The target was the zona occludens toxin N-terminal domain-containing protein from Phaeodactylibacter xiamenensis.

Target sequence: MLIGGKGQGKSTLLIDLVEEYLKSFQNTYCKGIYPRAFIHDMSSSRAFRHLPTVEQACQQLGLDLEDPLELLTLKDSSGNPVWKKGALRYVCRKSREIQHMHEMLAAHFRNGMVVFDEWTTYVRANPPDWQIDIVNNHRNYGLEVFYVCHQIMRVPLFFIRGDMIAKIILFKTGERELEYRQFRRYSCAEQLWEAYQRVLKAPATDNWVQYHEIIDV

Starting minibinder sequence: MKINSKYKRSYSDEEFIKLLKELLKYVDKNDKLDINEMSKNVDRELFKKLMFLFVFDKDMVKKFKKEVQ

Co-folded model of the target and the binder:
Amino acid sequence: MLIGGKGQGKSTLLIDLVEEYLKSFQNTYCKGIYPRAFIHDMSSSRAFRHLPTVEQACQQLGLDLEDPLELLTLKDSSGNPVWKKGALRYVCRKSREIQHMHEMLAAHFRNGMVVFDEWTTYVRANPPDWQIDIVNNHRNYGLEVFYVCHQIMRVPLFFIRGDMIAKIILFKTGERELEYRQFRRYSCAEQLWEAYQRVLKAPATDNWVQYHEIIDV
Amino acid sequence: MKINSKYKRSYSDEEFIKLLKELLKYVDKNDKLDINEMSKNVDRELFKKLMFLFVFDKDMVKKFKKEVQ
């Protein structure tokens, strides 16, 4: 999970990690298929604009699909996905589109990376099944998943109970100064609190990478 | 030592060990990464590779650290 305020460098790190995932090596888990990344780009972020959209990928493949996400369902004559490699972004903000995207990914997307940008904008404290399917099943789907959040206190409780996330990457947030008691909801409360304090007190840097903490959950 | 990691990809064992050795320069006894120091001493392409290993292959990093100490 990546947590941080707008402009704190989390998107830069996220893109760097996606690019490393996508490097052109034969993936031993998906013989004949290169690594793929699906990026939910809710706000058409500047960090993702260099990436083709799902619609543009359909056009490049000569596909005229009423629903561009049907690209995820298509197989070639050998039974392999038609979308074979690279990163694609899907730009949507409407609740029905986000739900449909999650359902299509859970049903059809395997052996790749998924990025849910601005995930805490729409996730519920008592989530419907479509919000937690990939959370619960990502290992069985062969998925590496990034959940992007702007605020520590916006992370749902169900998500913090161990086994759901492996790591927290924490940048500075725009939240009011938090107290230790607010971190008790996390299984890694002590580590996260100490990391939060270091991040809060970190000076701005002229480096291309901003200060952040990586916590194992 | 044999390297058994899904993130080794097409690296030779020697190339992958070289990446792990470089990464360990910036990992303390508590398995915390000094991101600021690493960013000052490695270029962006090497930084991406080391960050990726630290984030996604932590068990291999811990295993390697134990063997070289």

All structures and effects on binding were computed rather than measured, reflecting how a structure prediction model judged each interface.

## Mutant 1: R44→T and V55→Q

Both substitutions fell in the binder's helix 3, where R44 formed a salt bridge with target D16 and lay against W208, and V55 touched target I169. Predicted binding was greatly reduced. The mutant could not be placed reliably on the target. Losing a charge pair and making a hydrophobic contact polar were both plausible causes.

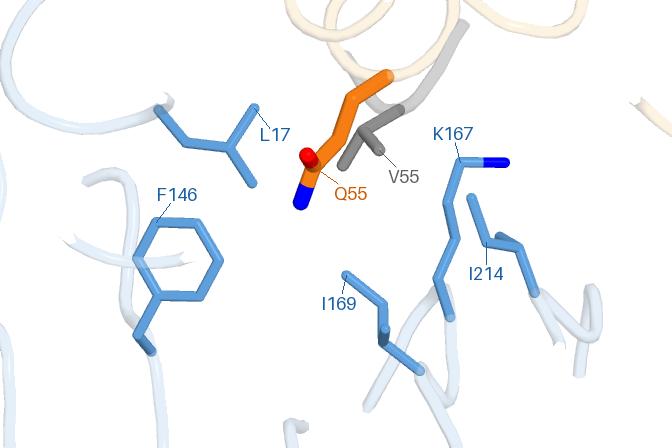
V55→Q laid onto the earlier design's pose, with the old side chain gray, the new one orange, and target residues including F146 and I169 blue. Only one of the repeated predictions is pictured each time, with dashes for its possible hydrogen bonds; some don't hold up in repeat predictions, and the text doesn't count them.

## Mutant 2: K6→A and S39→N

Binder loop residue K6 touched target Y29 and paired with E144, while S39 in helix 2 hydrogen-bonded to target N207. Computed binding was essentially unchanged, and the starting design remained the running best. A6 had no stable contact, and N39 rested against target N207 and hydrogen-bonded to W208. Either the lysine's contacts mattered little or the new ones offset their loss.

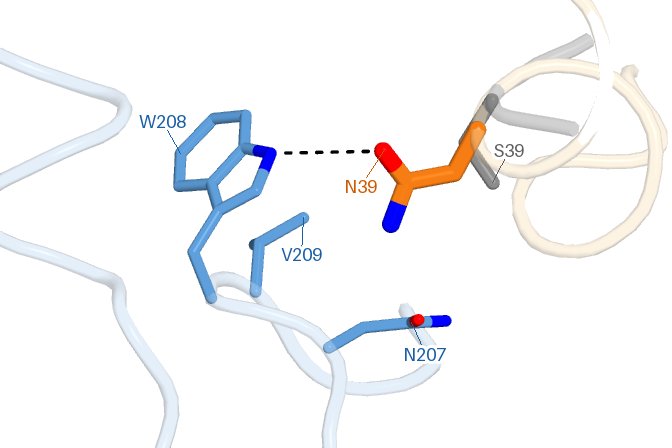
S39→N beside target N207, W208 and V209.

## Mutant 3: E45→R

In helix 3, binder E45 formed a salt bridge with target K23 but also sat near the negatively charged E20. The mutant was a better predicted binder and became the running best. R45 had no lasting partner, so the benefit probably came from removing repulsion near an acidic patch. Elsewhere, binder V55 gained contact with target F146 and binder F56 with target Y21, while K6 lost its salt bridge.

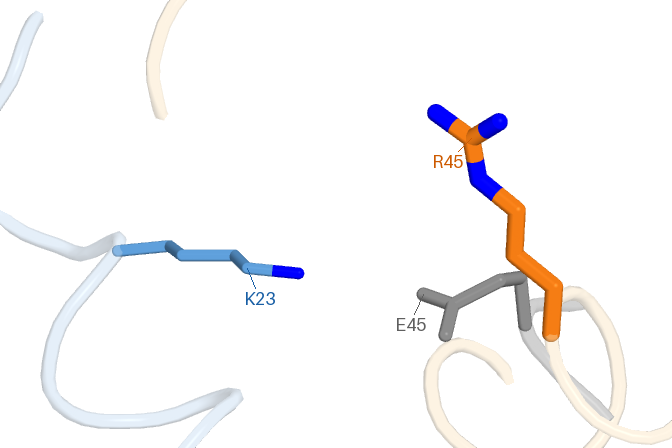
E45→R with target K23.

## Mutant 4: F56→W

F56, in the binder's helix 3, nestled among target L17, Y21, M113, E144 and F146. With tryptophan there, computed binding went down sharply. No dependable bound structure emerged, but the larger double ring may have been too bulky for this mostly hydrophobic pocket.

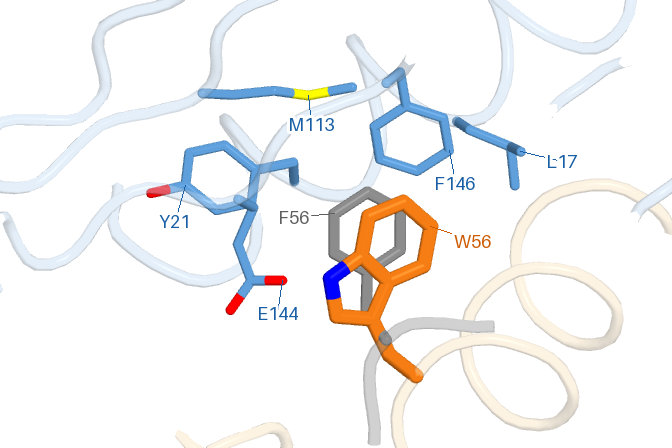
F56→W among target L17, Y21, M113, E144 and F146.

## Mutant 5: F56→L

The same pocket phenylalanine was replaced by leucine. Predicted binding stayed about level, and the substitution was not kept. L56 retained contact with target E144 and F146, while binder F52 picked up target L17 and binder K6 regained its salt bridge. The pocket apparently accepted a smaller hydrophobic residue more readily than a larger one.

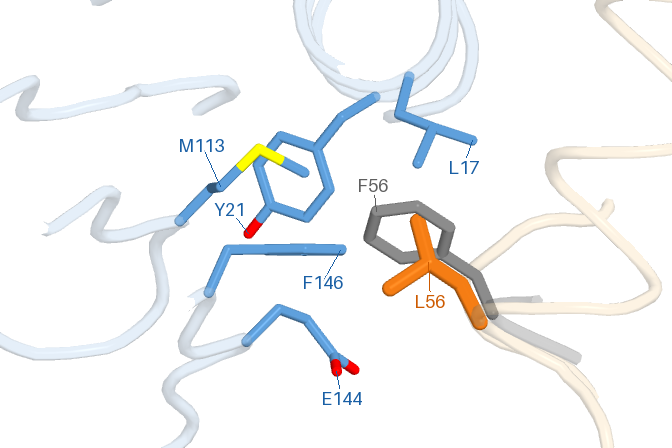
F56→L among target L17, Y21, M113, E144 and F146.

## Mutant 6: K6→E and R44→A

In the running best, K6 lay against target F25 and shared a backbone hydrogen bond with it, and binder R44 still engaged target D16 and W208. This pair gave a far poorer predicted binder, whose position on the target was uncertain. As in mutant 1, R44 had been removed, which hinted at its importance without isolating it. Binder E6 might also have been repelled by target E144.

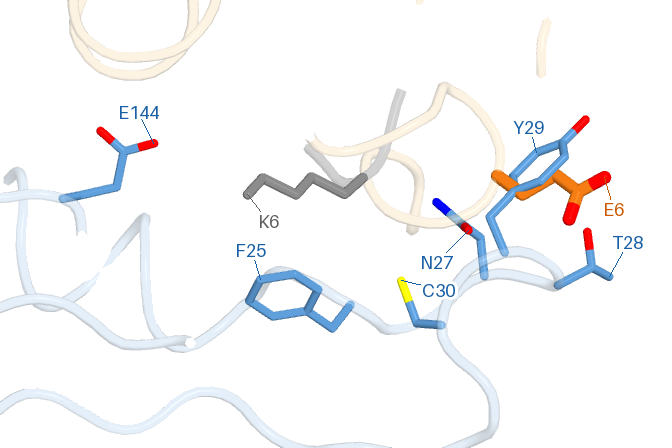
K6→E laid onto the earlier design's pose, near target F25, Y29 and E144.

## Mutant 7: N4→R and V55→Y

Binder loop residue N4 touched target Y29, and V55 in helix 3 leaned on target F146. Computed binding fell steeply, leaving no trustworthy complex to inspect. Tyrosine may have crowded a site suited to valine, although the arginine could also have contributed.

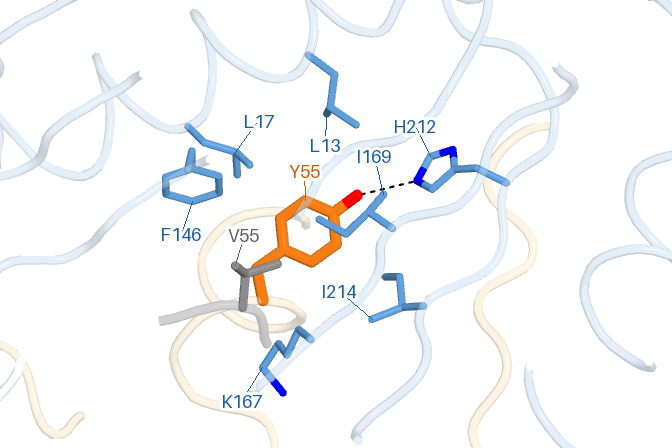
V55→Y with nearby target residues including F146, K167 and I169.

## Mutant 8: V42→Y and F52→K

V42, in a binder loop, only grazed target W208, whereas F52 in helix 3 rested on target E20 and Y21. Predicted binding was much reduced. Y42 found no stable contact, and K52 kept target E20 and hydrogen-bonded to S24 but lost Y21. Binder K48 also lost its salt bridge to target D16. The missing aromatic packing probably explained part of the decline.

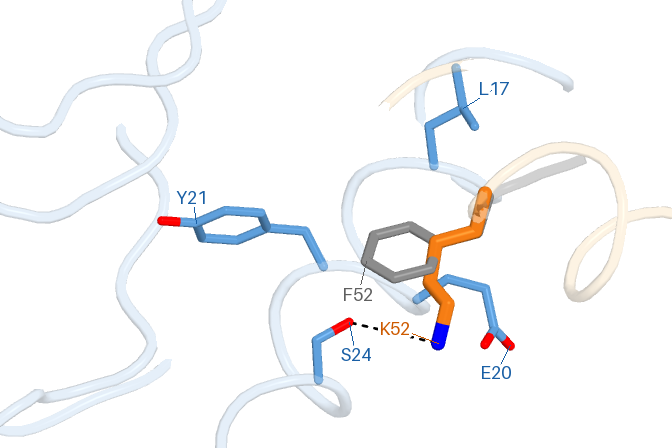
F52→K in the double mutant, with target L17, E20, Y21 and S24.

## Mutant 9: F52→K

Here the binder's ring against target E20 and Y21 was exchanged for lysine with V42 left intact. Computed binding went down, though less than in mutant 8. K52 touched only target E20, and binder S39 and F47 lost contact with target V209. A flexible, charged chain seemed a poor stand-in for the ring, and the comparison suggested that V42→Y had added its own cost.

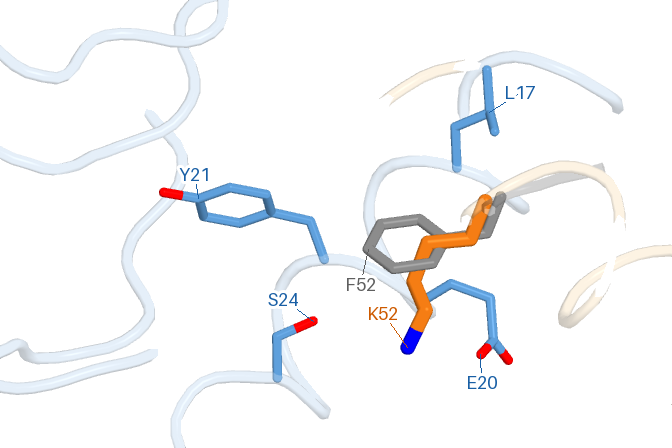
F52→K alone, with target L17, E20, Y21 and S24.

## Mutant 10: L33→V and M51→G

Both binder residues met target I214, L33 lightly from a loop and M51 more fully from helix 3. The result was a much poorer predicted binder with no well-defined bound position. Glycine removes side-chain packing and tends to destabilize helices, making it a likely contributor, but this mutant could not separate the substitutions.

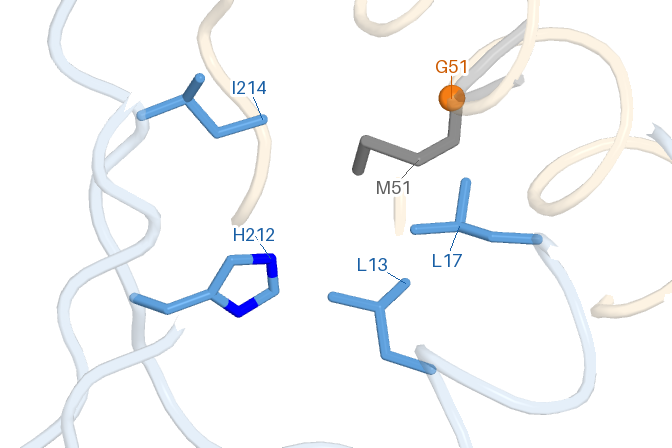
M51→G with target L13, L17, H212 and I214.

## Mutant 11: K48→Y and K58→N

Binder K48, in helix 3, formed salt bridges with target D16 and E19 and touched E20. K58, in helix 4, lay against target K167 despite their like charges. Predicted binding was reduced. Y48 contacted target L13 and W208 and hydrogen-bonded to D16, while N58 stayed against K167. The new packing may not have repaid the lost salt bridges, though K58→N could have shared the blame.

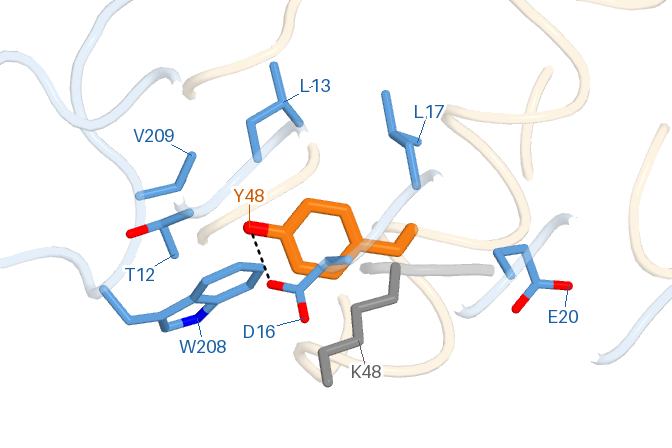
K48→Y with nearby target residues including L13, D16, E20 and W208.

## Mutant 12: I35→L and F52→N

I35, in the binder's helix 2, sat against target H212 and I214, and binder F52 covered target E20 and Y21. Computed binding dropped heavily, and the model could not settle on a reliable complex. Another polar replacement for F52 plausibly hurt, as in mutant 9, but the effect of leucine's different branching remained unknown.

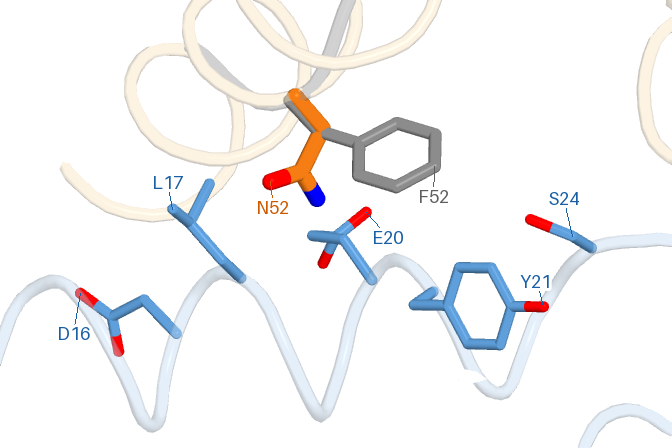
F52→N laid onto the earlier design's pose, near target E20, Y21 and S24.

## Mutant 13: F54→Y

This substitution added a hydroxyl to a helix 3 ring that touched target I214. The mutant was a poorer predicted binder. Y54 still met I214, but binder V55, F56 and K58 lost their packing against target F146, Y21 and K167, respectively. Accommodating the hydroxyl may have shifted this end of the helix.

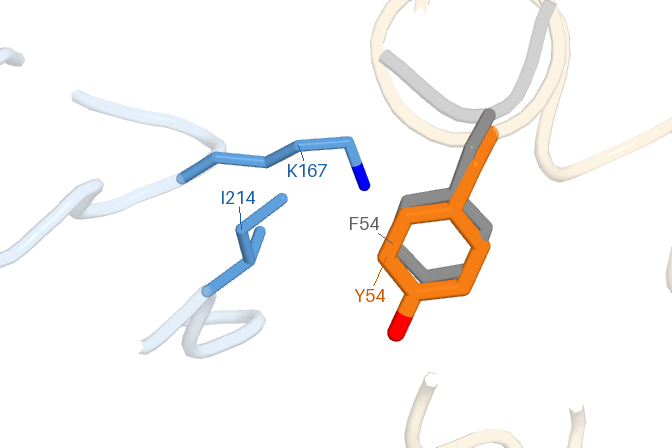
F54→Y beside target K167 and I214.

## Mutant 14: R9→G and I35→T

Binder loop residue R9 formed a salt bridge with target E20, touched K23, and made hydrogen bonds with E20 and N27. Binder I35 lay against target H212 and I214. Predicted binding improved, and both substitutions joined E45→R in the running best.

T35 preserved that packing and added hydrogen bonds to the side chain and backbone of target H212, while G9 formed a backbone hydrogen bond with target S24. Binder M51 gained target L17, although binder K48 lost its bridge to target D16. Threonine's hydroxyl, glycine's flexibility or both could have brought the gain, since neither substitution was tested alone.

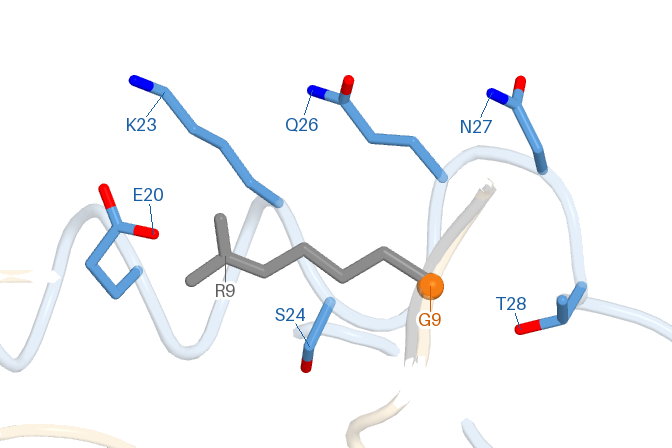
R9→G with nearby target residues including E20, K23, S24 and N27.

## Mutant 15: L33→V

The binder's loop leucine, which just brushed target I214, was shortened to valine. Computed binding went down. V33 had no persistent contact, and the hydrogen bond to target H212's backbone passed from binder T35 to N36. Leucine may therefore have helped position helix 2. The steeper fall in mutant 10 suggested an added cost from M51→G, albeit in a different background.

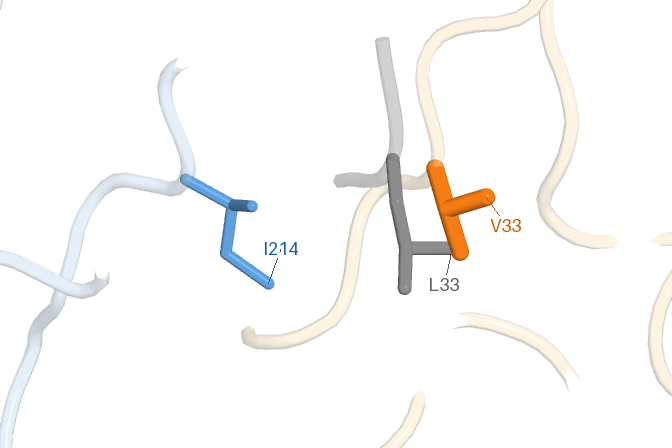
L33→V beside target I214.

## Mutant 16: F47→V

Binder F47, in helix 3, rested against target W208. Valine made it a far poorer predicted binder. V47 still touched W208, while binder M51 lost target L17 and binder K49 gained packing on target E20. These modest changes did not explain so large a drop; the ring may also have supported the binder's own fold.

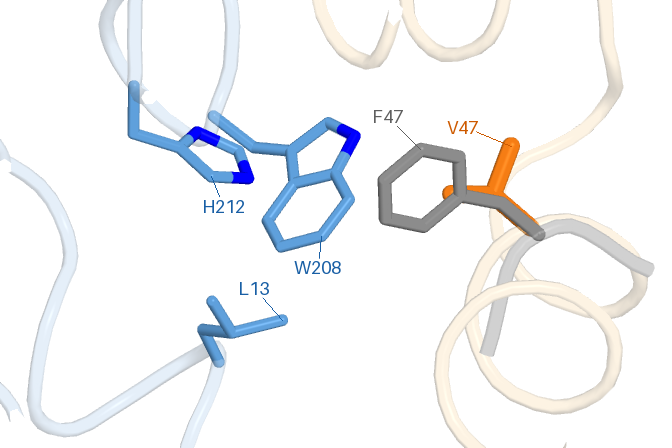
F47→V with target L13, W208 and H212.

## Mutant 17: F54→L

Leucine replaced the helix 3 phenylalanine that lay on target I214. Predicted binding was sharply reduced. L54 made only glancing contact with target K167 and I214. Farther away, binder Y7 and G9 lost target S24, and binder T35 lost its bond to target H212's backbone. Together with mutant 13, this suggested a need for both phenylalanine's reach and its nonpolar tip.

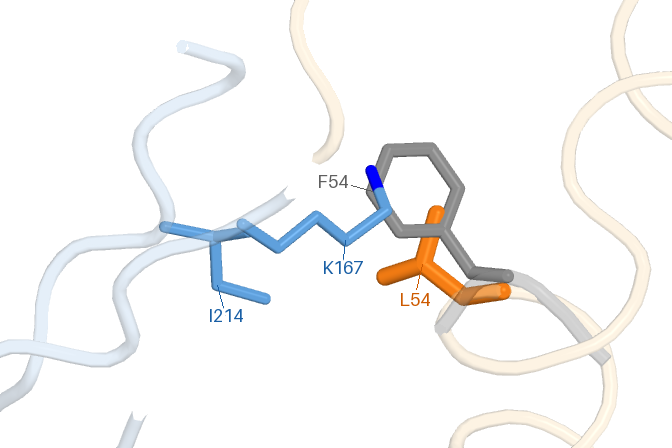
F54→L beside target K167 and I214.

## The overall best and what the predictions favored

Mutant 14, carrying R9→G, I35→T and E45→R, was the best design. It was a far better predicted binder than the start, with a confidently modelled interface.

Final sequence: MKINSKYKGSYSDEEFIKLLKELLKYVDKNDKLDTNEMSKNVDRRLFKKLMFLFVFDKDMVKKFKKEVQ

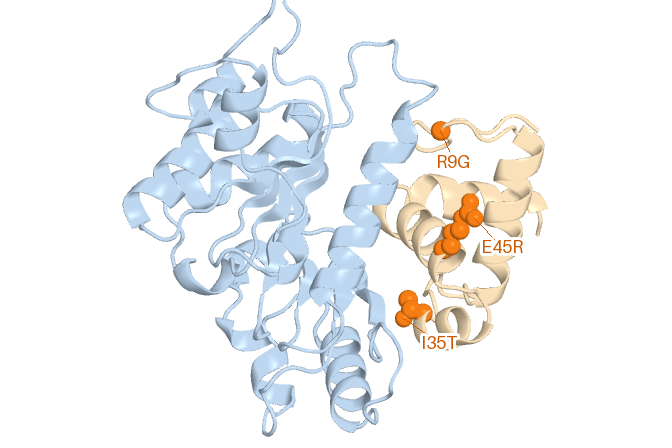
The final complex, with the target pale blue, the binder pale orange, and R9→G, I35→T and E45→R marked by orange spheres.

The predictions favored a hydrophobic face on binder helix 3, with phenylalanine at 47 against target W208, at 52 against target Y21 and at 54 against target I214. Binder position 56 accepted phenylalanine or leucine beside target F146. Binder M51 and V55 completed this face and seemed worth keeping, although they were changed only in double mutants.

Around that face, the predictions favored complementing the target's acidic D16, E19 and E20, with arginine over glutamate at binder position 45 and, on evidence from paired substitutions, positive residues at 44 and 48. Binder G9 and T35 were favored together, hydrogen-bonding to target S24 and H212, and leucine was preferred to valine at 33 despite its slight contact.

The changes to avoid in the binder were tryptophan at 56, valine at 47, tyrosine or leucine at 54 and polar residues at 52, along with, less certainly, glycine at 51, tyrosine at 42 and polar or bulky residues at 55.